# Reading a minibinder interface on UreD

The surface this binder covers on urease accessory protein UreD is a stretch of β-strands, rich in nonpolar side chains and bordered by loops and a helix bearing charged residues. The binder is a 64-residue miniprotein.

Target sequence: MRPRSDRDGTASPIFARPDNGPTAAAAATKPPPSGSAVLAELRAAATMSGGRPALAERYHTAPLKIAKTFDLDDTPVPALGVVQMDVSPGLLDGDRYRFDWRLDPGARVYATNQAYTRVHPCPDAAATVEQRFRLGADAVLEWMPEPVMLYRDANYICDTEIELARNAVCIVSEVFCPGRISRGECFDFASYDTRMRVTYEGELVHYQRQRWQPEFMPLTSPGCFGDYTHVGTLGAFGDRIGQKTADAVHDALEAAMPGETNVVWSVAATARFGLVVMAAGRRGWELQRLLLAAWDALRLILWGAAPRRLLKEAWMNE

Starting binder sequence: EVKIEFDFDDLVKDEDGNQLIDGFDAYSMFAFFEAVKIMNERGETDGKKFLKLYYKLRKEYIEQ

The two are predicted to dock like this:
Amino acid sequence: MRPRSDRDGTASPIFARPDNGPTAAAAATKPPPSGSAVLAELRAAATMSGGRPALAERYHTAPLKIAKTFDLDDTPVPALGVVQMDVSPGLLDGDRYRFDWRLDPGARVYATNQAYTRVHPCPDAAATVEQRFRLGADAVLEWMPEPVMLYRDANYICDTEIELARNAVCIVSEVFCPGRISRGECFDFASYDTRMRVTYEGELVHYQRQRWQPEFMPLTSPGCFGDYTHVGTLGAFGDRIGQKTADAVHDALEAAMPGETNVVWSVAATARFGLVVMAAGRRGWELQRLLLAAWDALRLILWGAAPRRLLKEAWMNE
Amino acid sequence: EVKIEFDFDDLVKDEDGNQLIDGFDAYSMFAFFEAVKIMNERGETDGKKFLKLYYKLRKEYIEQ
Repeated sequence: MRPRSDRDGTASPIFARPDNGPTAAAAATKPPPSGSAVLAELRAAATMSGGRPALAERYHTAPLKIAKTFDLDDTPVPALGVVQMDVSPGLLDGDRYRFDWRLDPGARVYATNQAYTRVHPCPDAAATVEQRFRLGADAVLEWMPEPVMLYRDANYICDTEIELARNAVCIVSEVFCPGRISRGECFDFASYDTRMRVTYEGELVHYQRQRWQPEFMPLTSPGCFGDYTHVGTLGAFGDRIGQKTADAVHDALEAAMPGETNVVWSVAATARFGLVVMAAGRRGWELQRLLLAAWDALRLILWGAAPRRLLKEAWMNE
Repeated sequence: EVKIEFDFDDLVKDEDGNQLIDGFDAYSMFAFFEAVKIMNERGETDGKKFLKLYYKLRKEYIEQ
């Protein structure tokens, strides 16, 4: 157990590192692993211009790109729709992707990606993703990506940091797929290690880490995942989010999915300024449906807003 | 699903109230889903009973 992997035994967050260490000098002079490793980044900034959000900064390196942007008619506040893309087959051995989003005060963004994040075999080094979302005052981010799929021998590390200024709101989801089930691949990955840290006005309000290693954990046995193979989570964070919000989301989900289903789920409020929806099931689309229903409920509760369907339909009609 | 009233932050502490190093870790997730399943089967909504079951299951999974 090395929770802050580059220095043992300290409570330092993974993203909090000394600037003066040999890691900075070594990174400047050390070549990437030969031949197969990709070091990629995407940096984006959204700002308010003429009462509507727009991209103020757009930078990316292959194979990452912003595939499309859309003006969204969100009452009462306009939003920018963004589709991120990885034009490669997915994360390979030793690949490192870094995403850095900044939302200026008042900016509203709905973001998703074009396809499943696929993680390929990693015989030598983990494939890593670092995501940072910095939301200015009154900014809103709705991040609803496609699932993450772990192939045989995949070794995946994903670190997410969300920084909320006053009155900012973030909704974020993730669906985990244990492999290509139709090919008989399930829990054949080496490691799945994700971490999420949320701060509000500089104070930590949520921290979650999931580390699953099928070789060392009986994930399919009774008392673990049992018959479930897929996991979905949705977090919502902001100063208006608490127990009443969590109760309303639960009621909406129960109404949308009455009775016993193939998905086990629950909604819980965090101690401050948040809620988490947790679900497990046997199919990715079942979890996506549940998380979309939770997202619909949150949009109605928080903003009186209609379900978000237009961006996805426009994308799918290409 | 039954509505169980609990605070997520109780799931990221051990039963003595100490903060878990990794927050809602893998054993937390295993215990959580099994406890929710059991609560649904029993029609039980009491958050204290849920948390007691959760901590018991989590401890059992760690000790396996």

All structures are computed, and statements about binding describe predicted interface quality, untested by experiment. Each variant carries one binder substitution and is compared with the template, the best design up to that point.

## 1. Phe32Ser

Problem: Phe32, in binder helix 2, rests against target Ser266 and Met278. What happens when it becomes a small, polar serine?

Solution: The substitution is predicted to weaken binding greatly, and the binder can no longer be placed reliably. Serine probably leaves bare the nonpolar surface that the ring covers.

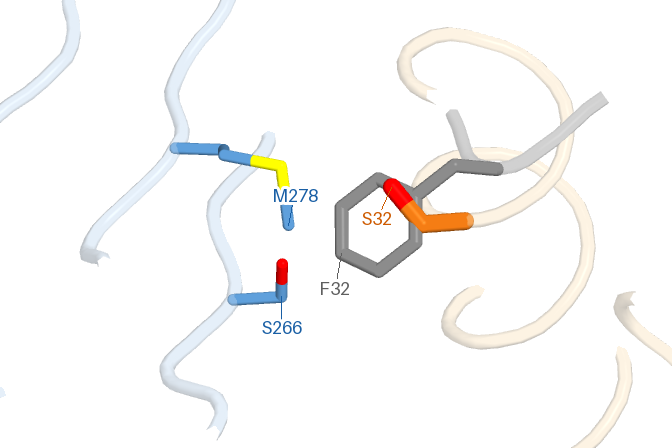
Phe32Ser beside target Ser266 and Met278, with the old side chain gray, the new one orange and target residues blue. Here and below, any dashes link polar atoms that lie close in one sampled model; the text counts only contacts that most of the models share.

## 2. Phe24Tyr

Problem: Phe24, in a binder loop, also touches target Met278. What does adding a hydroxyl to its ring do?

Solution: The predicted effect is strongly negative. No dependable complex emerges, perhaps because the site offers the hydroxyl neither room nor a hydrogen-bond partner.

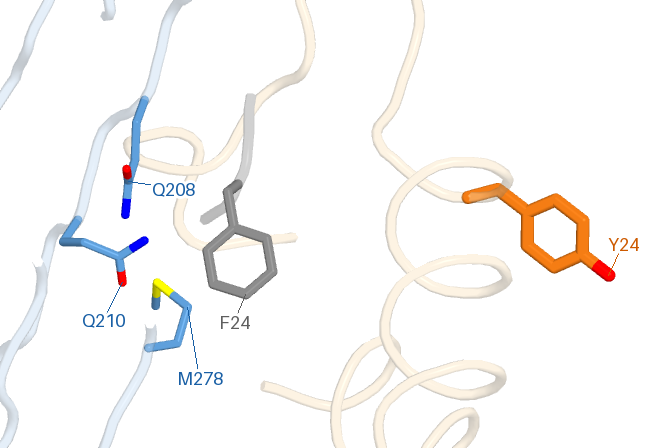
Phe24Tyr overlaid on the template's pose, with target Gln208, Gln210 and Met278.

## 3. Phe8Tyr

Problem: Phe8, in binder helix 1, lies against target His206, Thr270 and Val276, and its backbone hydrogen-bonds to that of Ala269. How does a hydroxyl fare here?

Solution: It is predicted to be neutral, and the template keeps Phe8. Tyrosine preserves these contacts and also reaches target Met278, which suggests that this site has space for the hydroxyl but gains little from it.

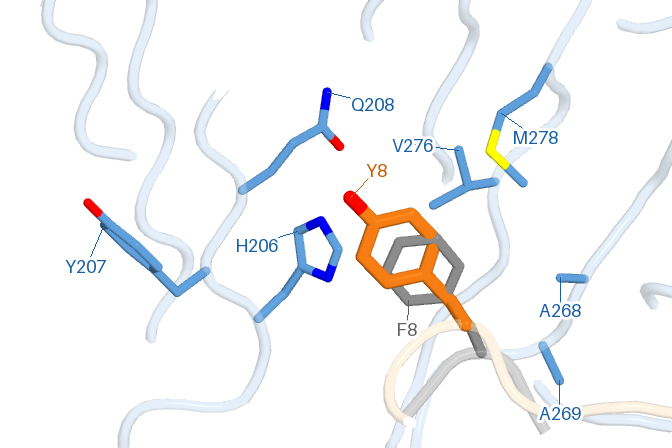
Phe8Tyr among target His206, Ala269, Val276 and Met278.

## 4. Asp7Asn

Problem: Asp7, just before binder helix 1, hydrogen-bonds to the backbone of target Ala271. What follows from removing its charge while keeping its shape?

Solution: The variant is expected to be a stronger binder and becomes the template. Asn7 retains the bond, and binder Glu5 no longer sits close to the like-charged target Asp247. An amide may suit this spot because it both donates and accepts hydrogen bonds and sheds water more easily than a carboxylate.

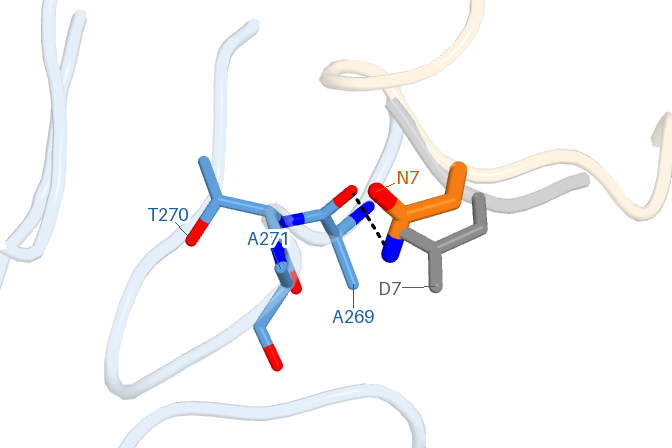
Asp7Asn beside target Ala269, Thr270 and Ala271.

## 5. Phe33Val

Problem: Phe33, in binder helix 2, covers target Val264, Met278, Ala279 and Ala280. How does valine, also nonpolar, compare?

Solution: It is expected to reduce affinity sharply, leaving the binder's position uncertain. Valine is probably too short to span this patch, and its β-branching is less favorable in a helix.

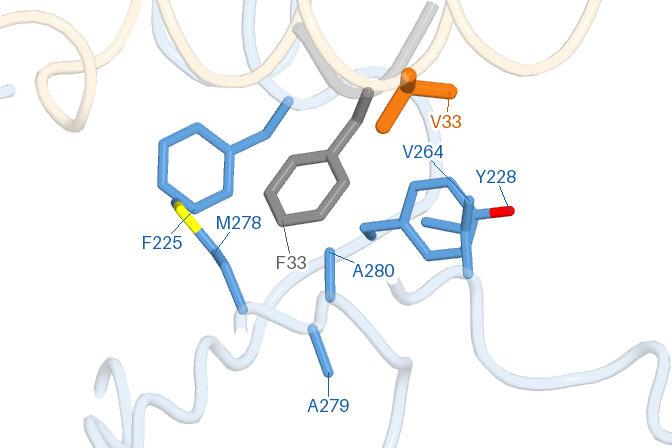
Phe33Val with target Val264, Met278, Ala279 and Ala280.

## 6. Asn7His

Problem: Binder Asn7 bonds to the backbone of target Ala271. Histidine can also donate and accept hydrogen bonds, so what does the exchange bring?

Solution: It is predicted to be highly deleterious. No convincing arrangement of the two chains results, possibly because the ring is too bulky to approach the target backbone as asparagine does.

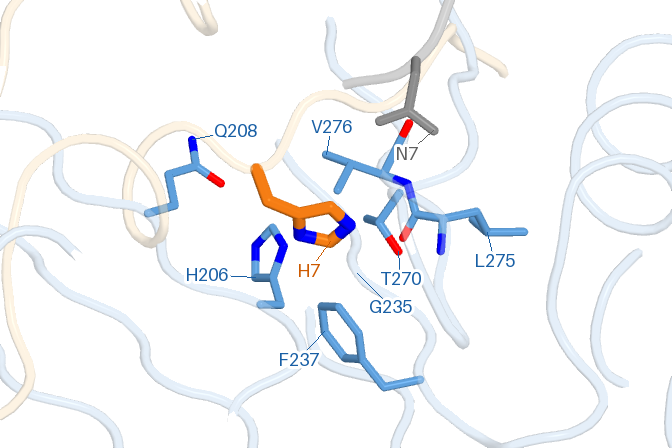
Asn7His overlaid on the template's pose, with target His206, Phe237, Thr270 and Val276.

## 7. Asp25Trp

Problem: Asp25, in the loop before binder helix 2, only grazes target Arg209, Arg211 and Trp212. What would a large aromatic side chain do there?

Solution: This variant is expected to be a far weaker binder, with no reliable placement. Such faint contacts do not explain the loss, though aspartate may cap the helix or complement the nearby arginines.

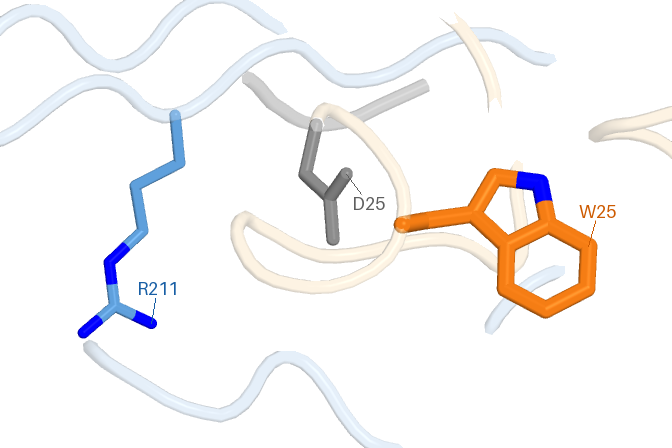
Asp25Trp overlaid on the template's pose, with target Arg211.

## 8. Glu1Val

Problem: Glu1, at the binder's N-terminus, leans on target Trp265 while its backbone hydrogen-bonds to target Glu254. What changes with valine?

Solution: Valine is predicted to strengthen binding and is carried forward. It keeps those interactions, adding packing and a backbone hydrogen bond with target His250. Elsewhere, binder Val36 gains contact with target Ser266, while binder Val2 loses its bond to His250 and binder Phe30 leaves target Pro218. A nonpolar group plausibly fits the target's rings better and avoids placing negative charge near Glu254.

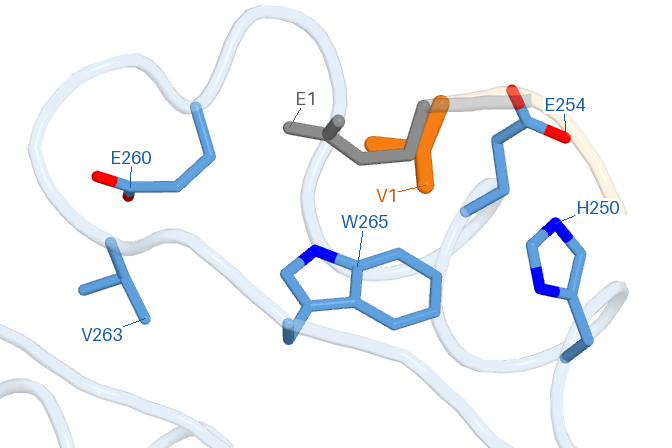
Glu1Val with target His250, Glu254 and Trp265.

## 9. Tyr27Met

Problem: Tyr27, in binder helix 2, lightly brushes target Phe216, Met217 and Pro218. How does a flexible methionine serve beside this loop?

Solution: The predicted effect is large and negative, and the model yields no trustworthy complex. The light contacts give little explanation; the rigid ring or its hydroxyl may help position the target loop.

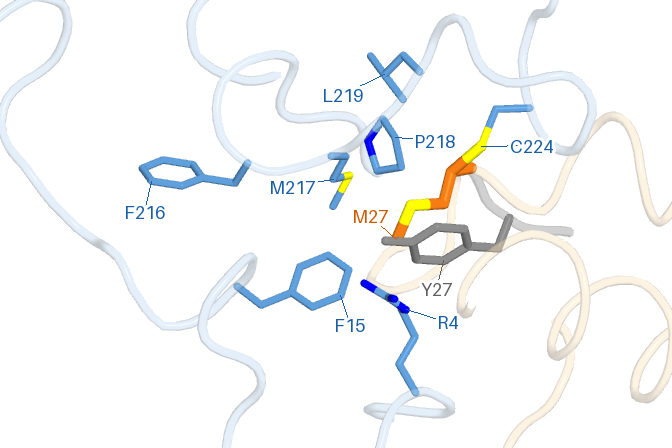
Tyr27Met near target Phe216, Met217 and Pro218.

## 10. Phe30Met

Problem: One helical turn along, binder Phe30 meets target Leu219, Cys224 and Phe225. What does methionine do here?

Solution: Affinity is expected to stay about the same, so Phe30 remains. Met30 touches Leu219 and Phe225 but not Cys224. Binder Asp9 and Met29 gain contact with target Thr270 and Met278, respectively, while binder Lys37 parts from target Tyr228. Nonpolar bulk seems to matter more here than aromaticity.

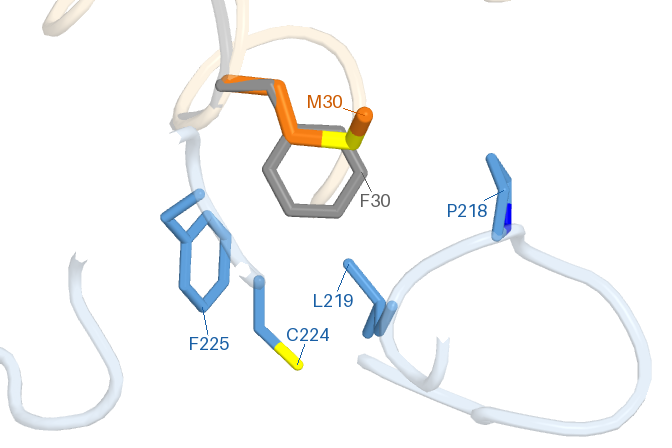
Phe30Met with target Leu219, Cys224 and Phe225.

## 11. Phe24Leu

Problem: Binder Phe24 touches target Met278 and, in this template, pairs backbone to backbone with target Arg209. What if leucine takes its place?

Solution: Leucine is expected to enhance affinity and joins the template. Both interactions persist, its backbone gains a hydrogen bond to target Trp212, and binder Met29 now reaches Met278. Taken with the tyrosine result, this suggests a tight site where a smaller nonpolar group lets the loop settle.

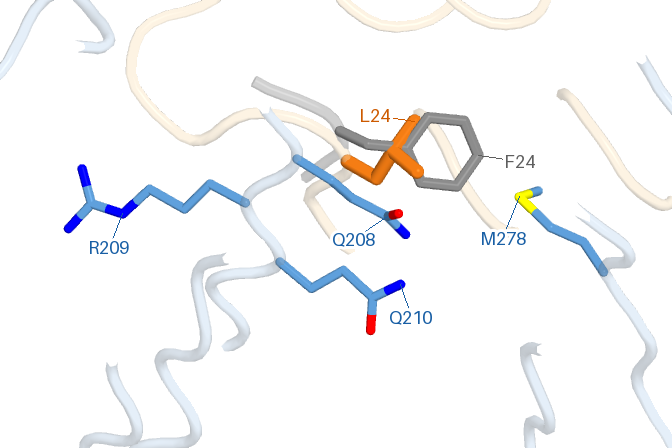
Phe24Leu with target Gln208, Arg209, Gln210 and Met278.

## 12. Asn7Glu

Problem: Binder Asn7 now bonds to the backbone of target Ala269, Thr270 and Ala271, and rests on Thr270. How does a longer, charged glutamate compare?

Solution: Glutamate is predicted to weaken binding severely, with no well-defined docking. Its carboxylate cannot donate hydrogen bonds, but aspartate is tolerated here and histidine is not, so size probably matters as well as charge.

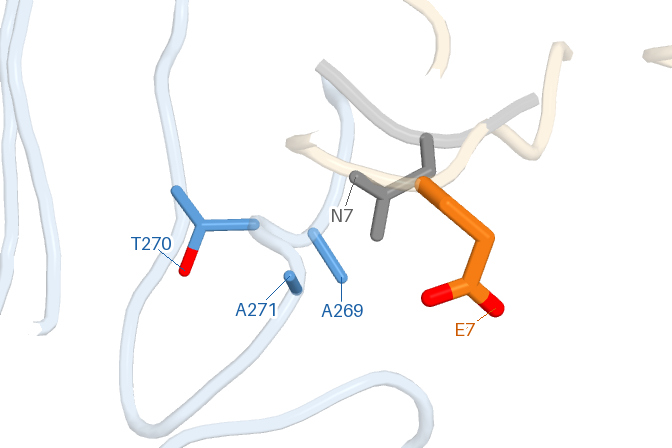
Asn7Glu overlaid on the template's pose, with target Ala269, Thr270 and Ala271.

## 13. Lys3Asn

Problem: Lys3, in the binder's N-terminal loop, lies along target Asp247 and His250 and forms a salt bridge with Asp251. What comes of a short, neutral amide?

Solution: The variant is expected to be a much weaker binder. It docks differently, and Asn3 finds no lasting partner on the target. Lysine's reach and charge likely anchor this segment to the acidic helix.

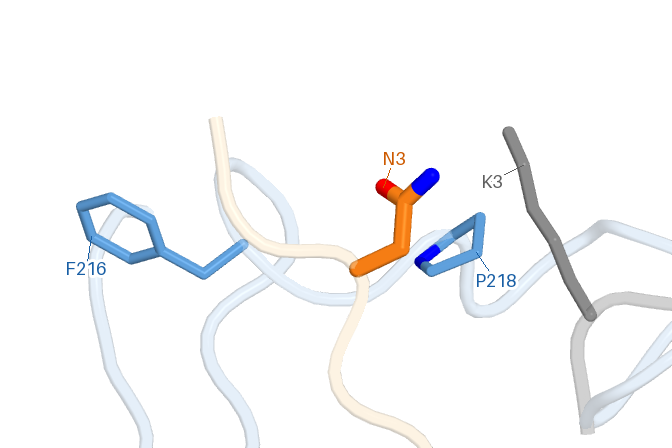
Lys3Asn with target Phe216 and Pro218, the template overlaid on the variant's pose.

## 14. Asp9Phe

Problem: Asp9, in binder helix 1, touches target Ala271 and hydrogen-bonds to its backbone. What is the result of trading polarity for a nonpolar ring?

Solution: The trade is predicted to be strongly deleterious, and no credible binding mode appears. Phenylalanine's side chain cannot make that bond and may crowd the target loop.

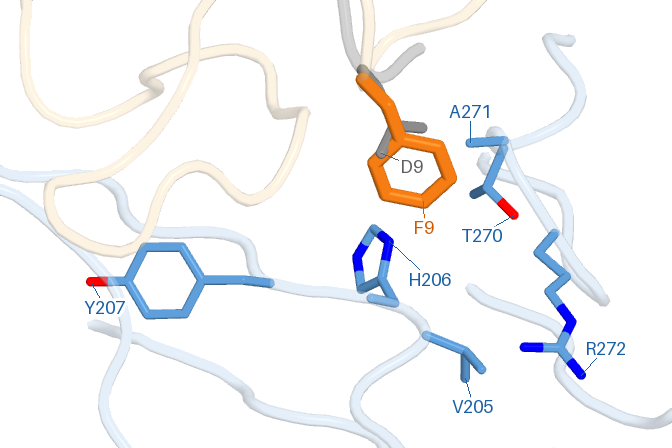
Asp9Phe overlaid on the template's pose, with target His206, Thr270, Ala271 and Arg272.

## 15. Val12Gln

Problem: Val12, also in binder helix 1, has no persistent contact with the target. Does glutamine make a difference?

Solution: The predicted effect is positive, and the template adopts it. Gln12 hydrogen-bonds to the backbone of target Tyr207 and Arg209, although binder Leu24 loses contact with target Met278. The longer, polar side chain apparently reaches strand backbone that valine cannot use.

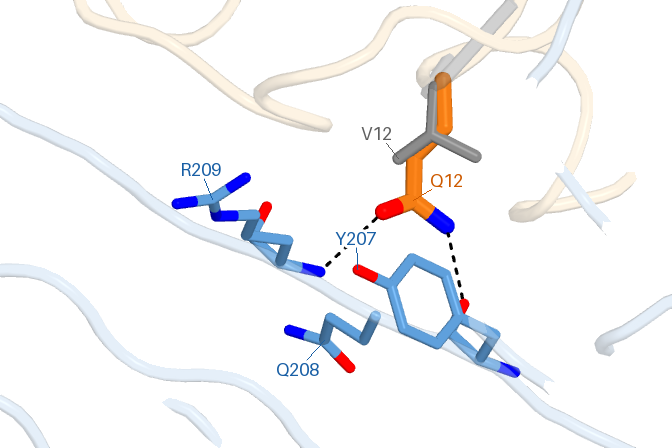
Val12Gln beside target Tyr207, Gln208 and Arg209.

## 16. Ala26Trp

Problem: Ala26, early in binder helix 2, makes only glancing contact with target Arg211, Trp212 and Met217. How does tryptophan behave in this space?

Solution: It is expected to reduce affinity greatly, so alanine stays. Trp26 lies against Met217, but the binder shifts, and its Val1 loses the backbone bond to target His250. The added bulk probably pushes the binder out of position.

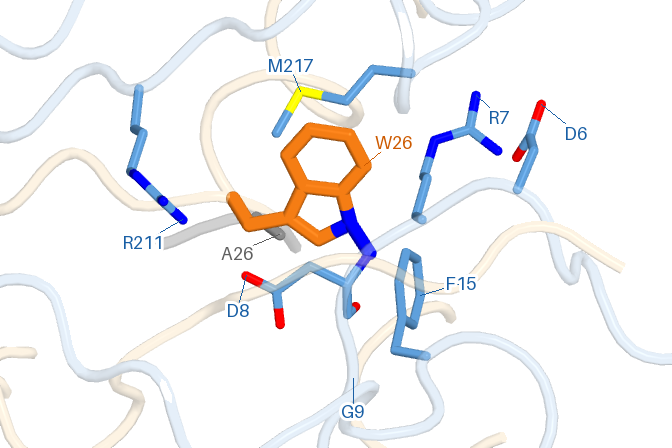
Ala26Trp with target Arg211 and Met217, the template overlaid on the variant's pose.

## What UreD wants from a binder

The best design carries Glu1Val/Asp7Asn/Val12Gln/Phe24Leu. It is predicted to bind far more strongly than the start, through a confidently modelled interface.

Final binder sequence: VVKIEFNFDDLQKDEDGNQLIDGLDAYSMFAFFEAVKIMNERGETDGKKFLKLYYKLRKEYIEQ

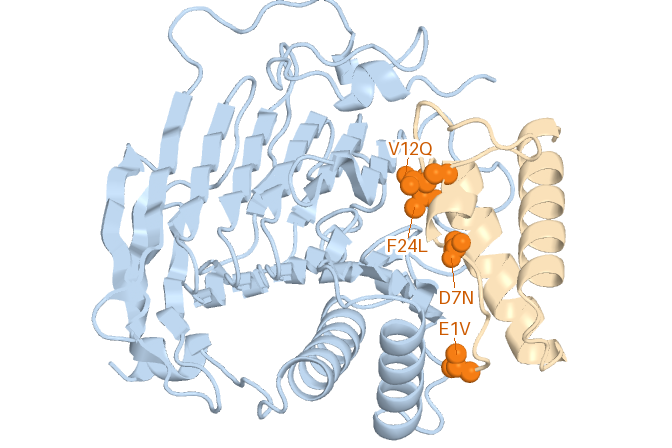
The whole final complex, with the target pale blue, the binder pale orange and side chains that differ from the start as orange spheres.

The predictions favor large nonpolar side chains over the target's strands: binder Phe32 and Phe33 around target Met278, and phenylalanine or tyrosine at binder position 8. Position 30 accepts phenylalanine or methionine, while position 24 prefers leucine and fares poorly with tyrosine.

Around this core, they favor polar side chains sized to meet the target backbone, namely binder Asp9 and Gln12. Asparagine is the best residue tried at position 7, although its bonds are not evident in the final model. Along the target helix, binder Val1 supplies packing and Lys3 a complementary charge.

The predictions argue against shrinking binder Phe32 or Phe33, replacing Lys3 with a short neutral residue, and enlarging positions 7, 9, 25 or 26. They also favor keeping binder Tyr27, which bonds to the backbone of target Phe216 in the final model. As Asp25, Ala26 and Tyr27 all suggest, a binder residue with only light contacts is not necessarily free to change.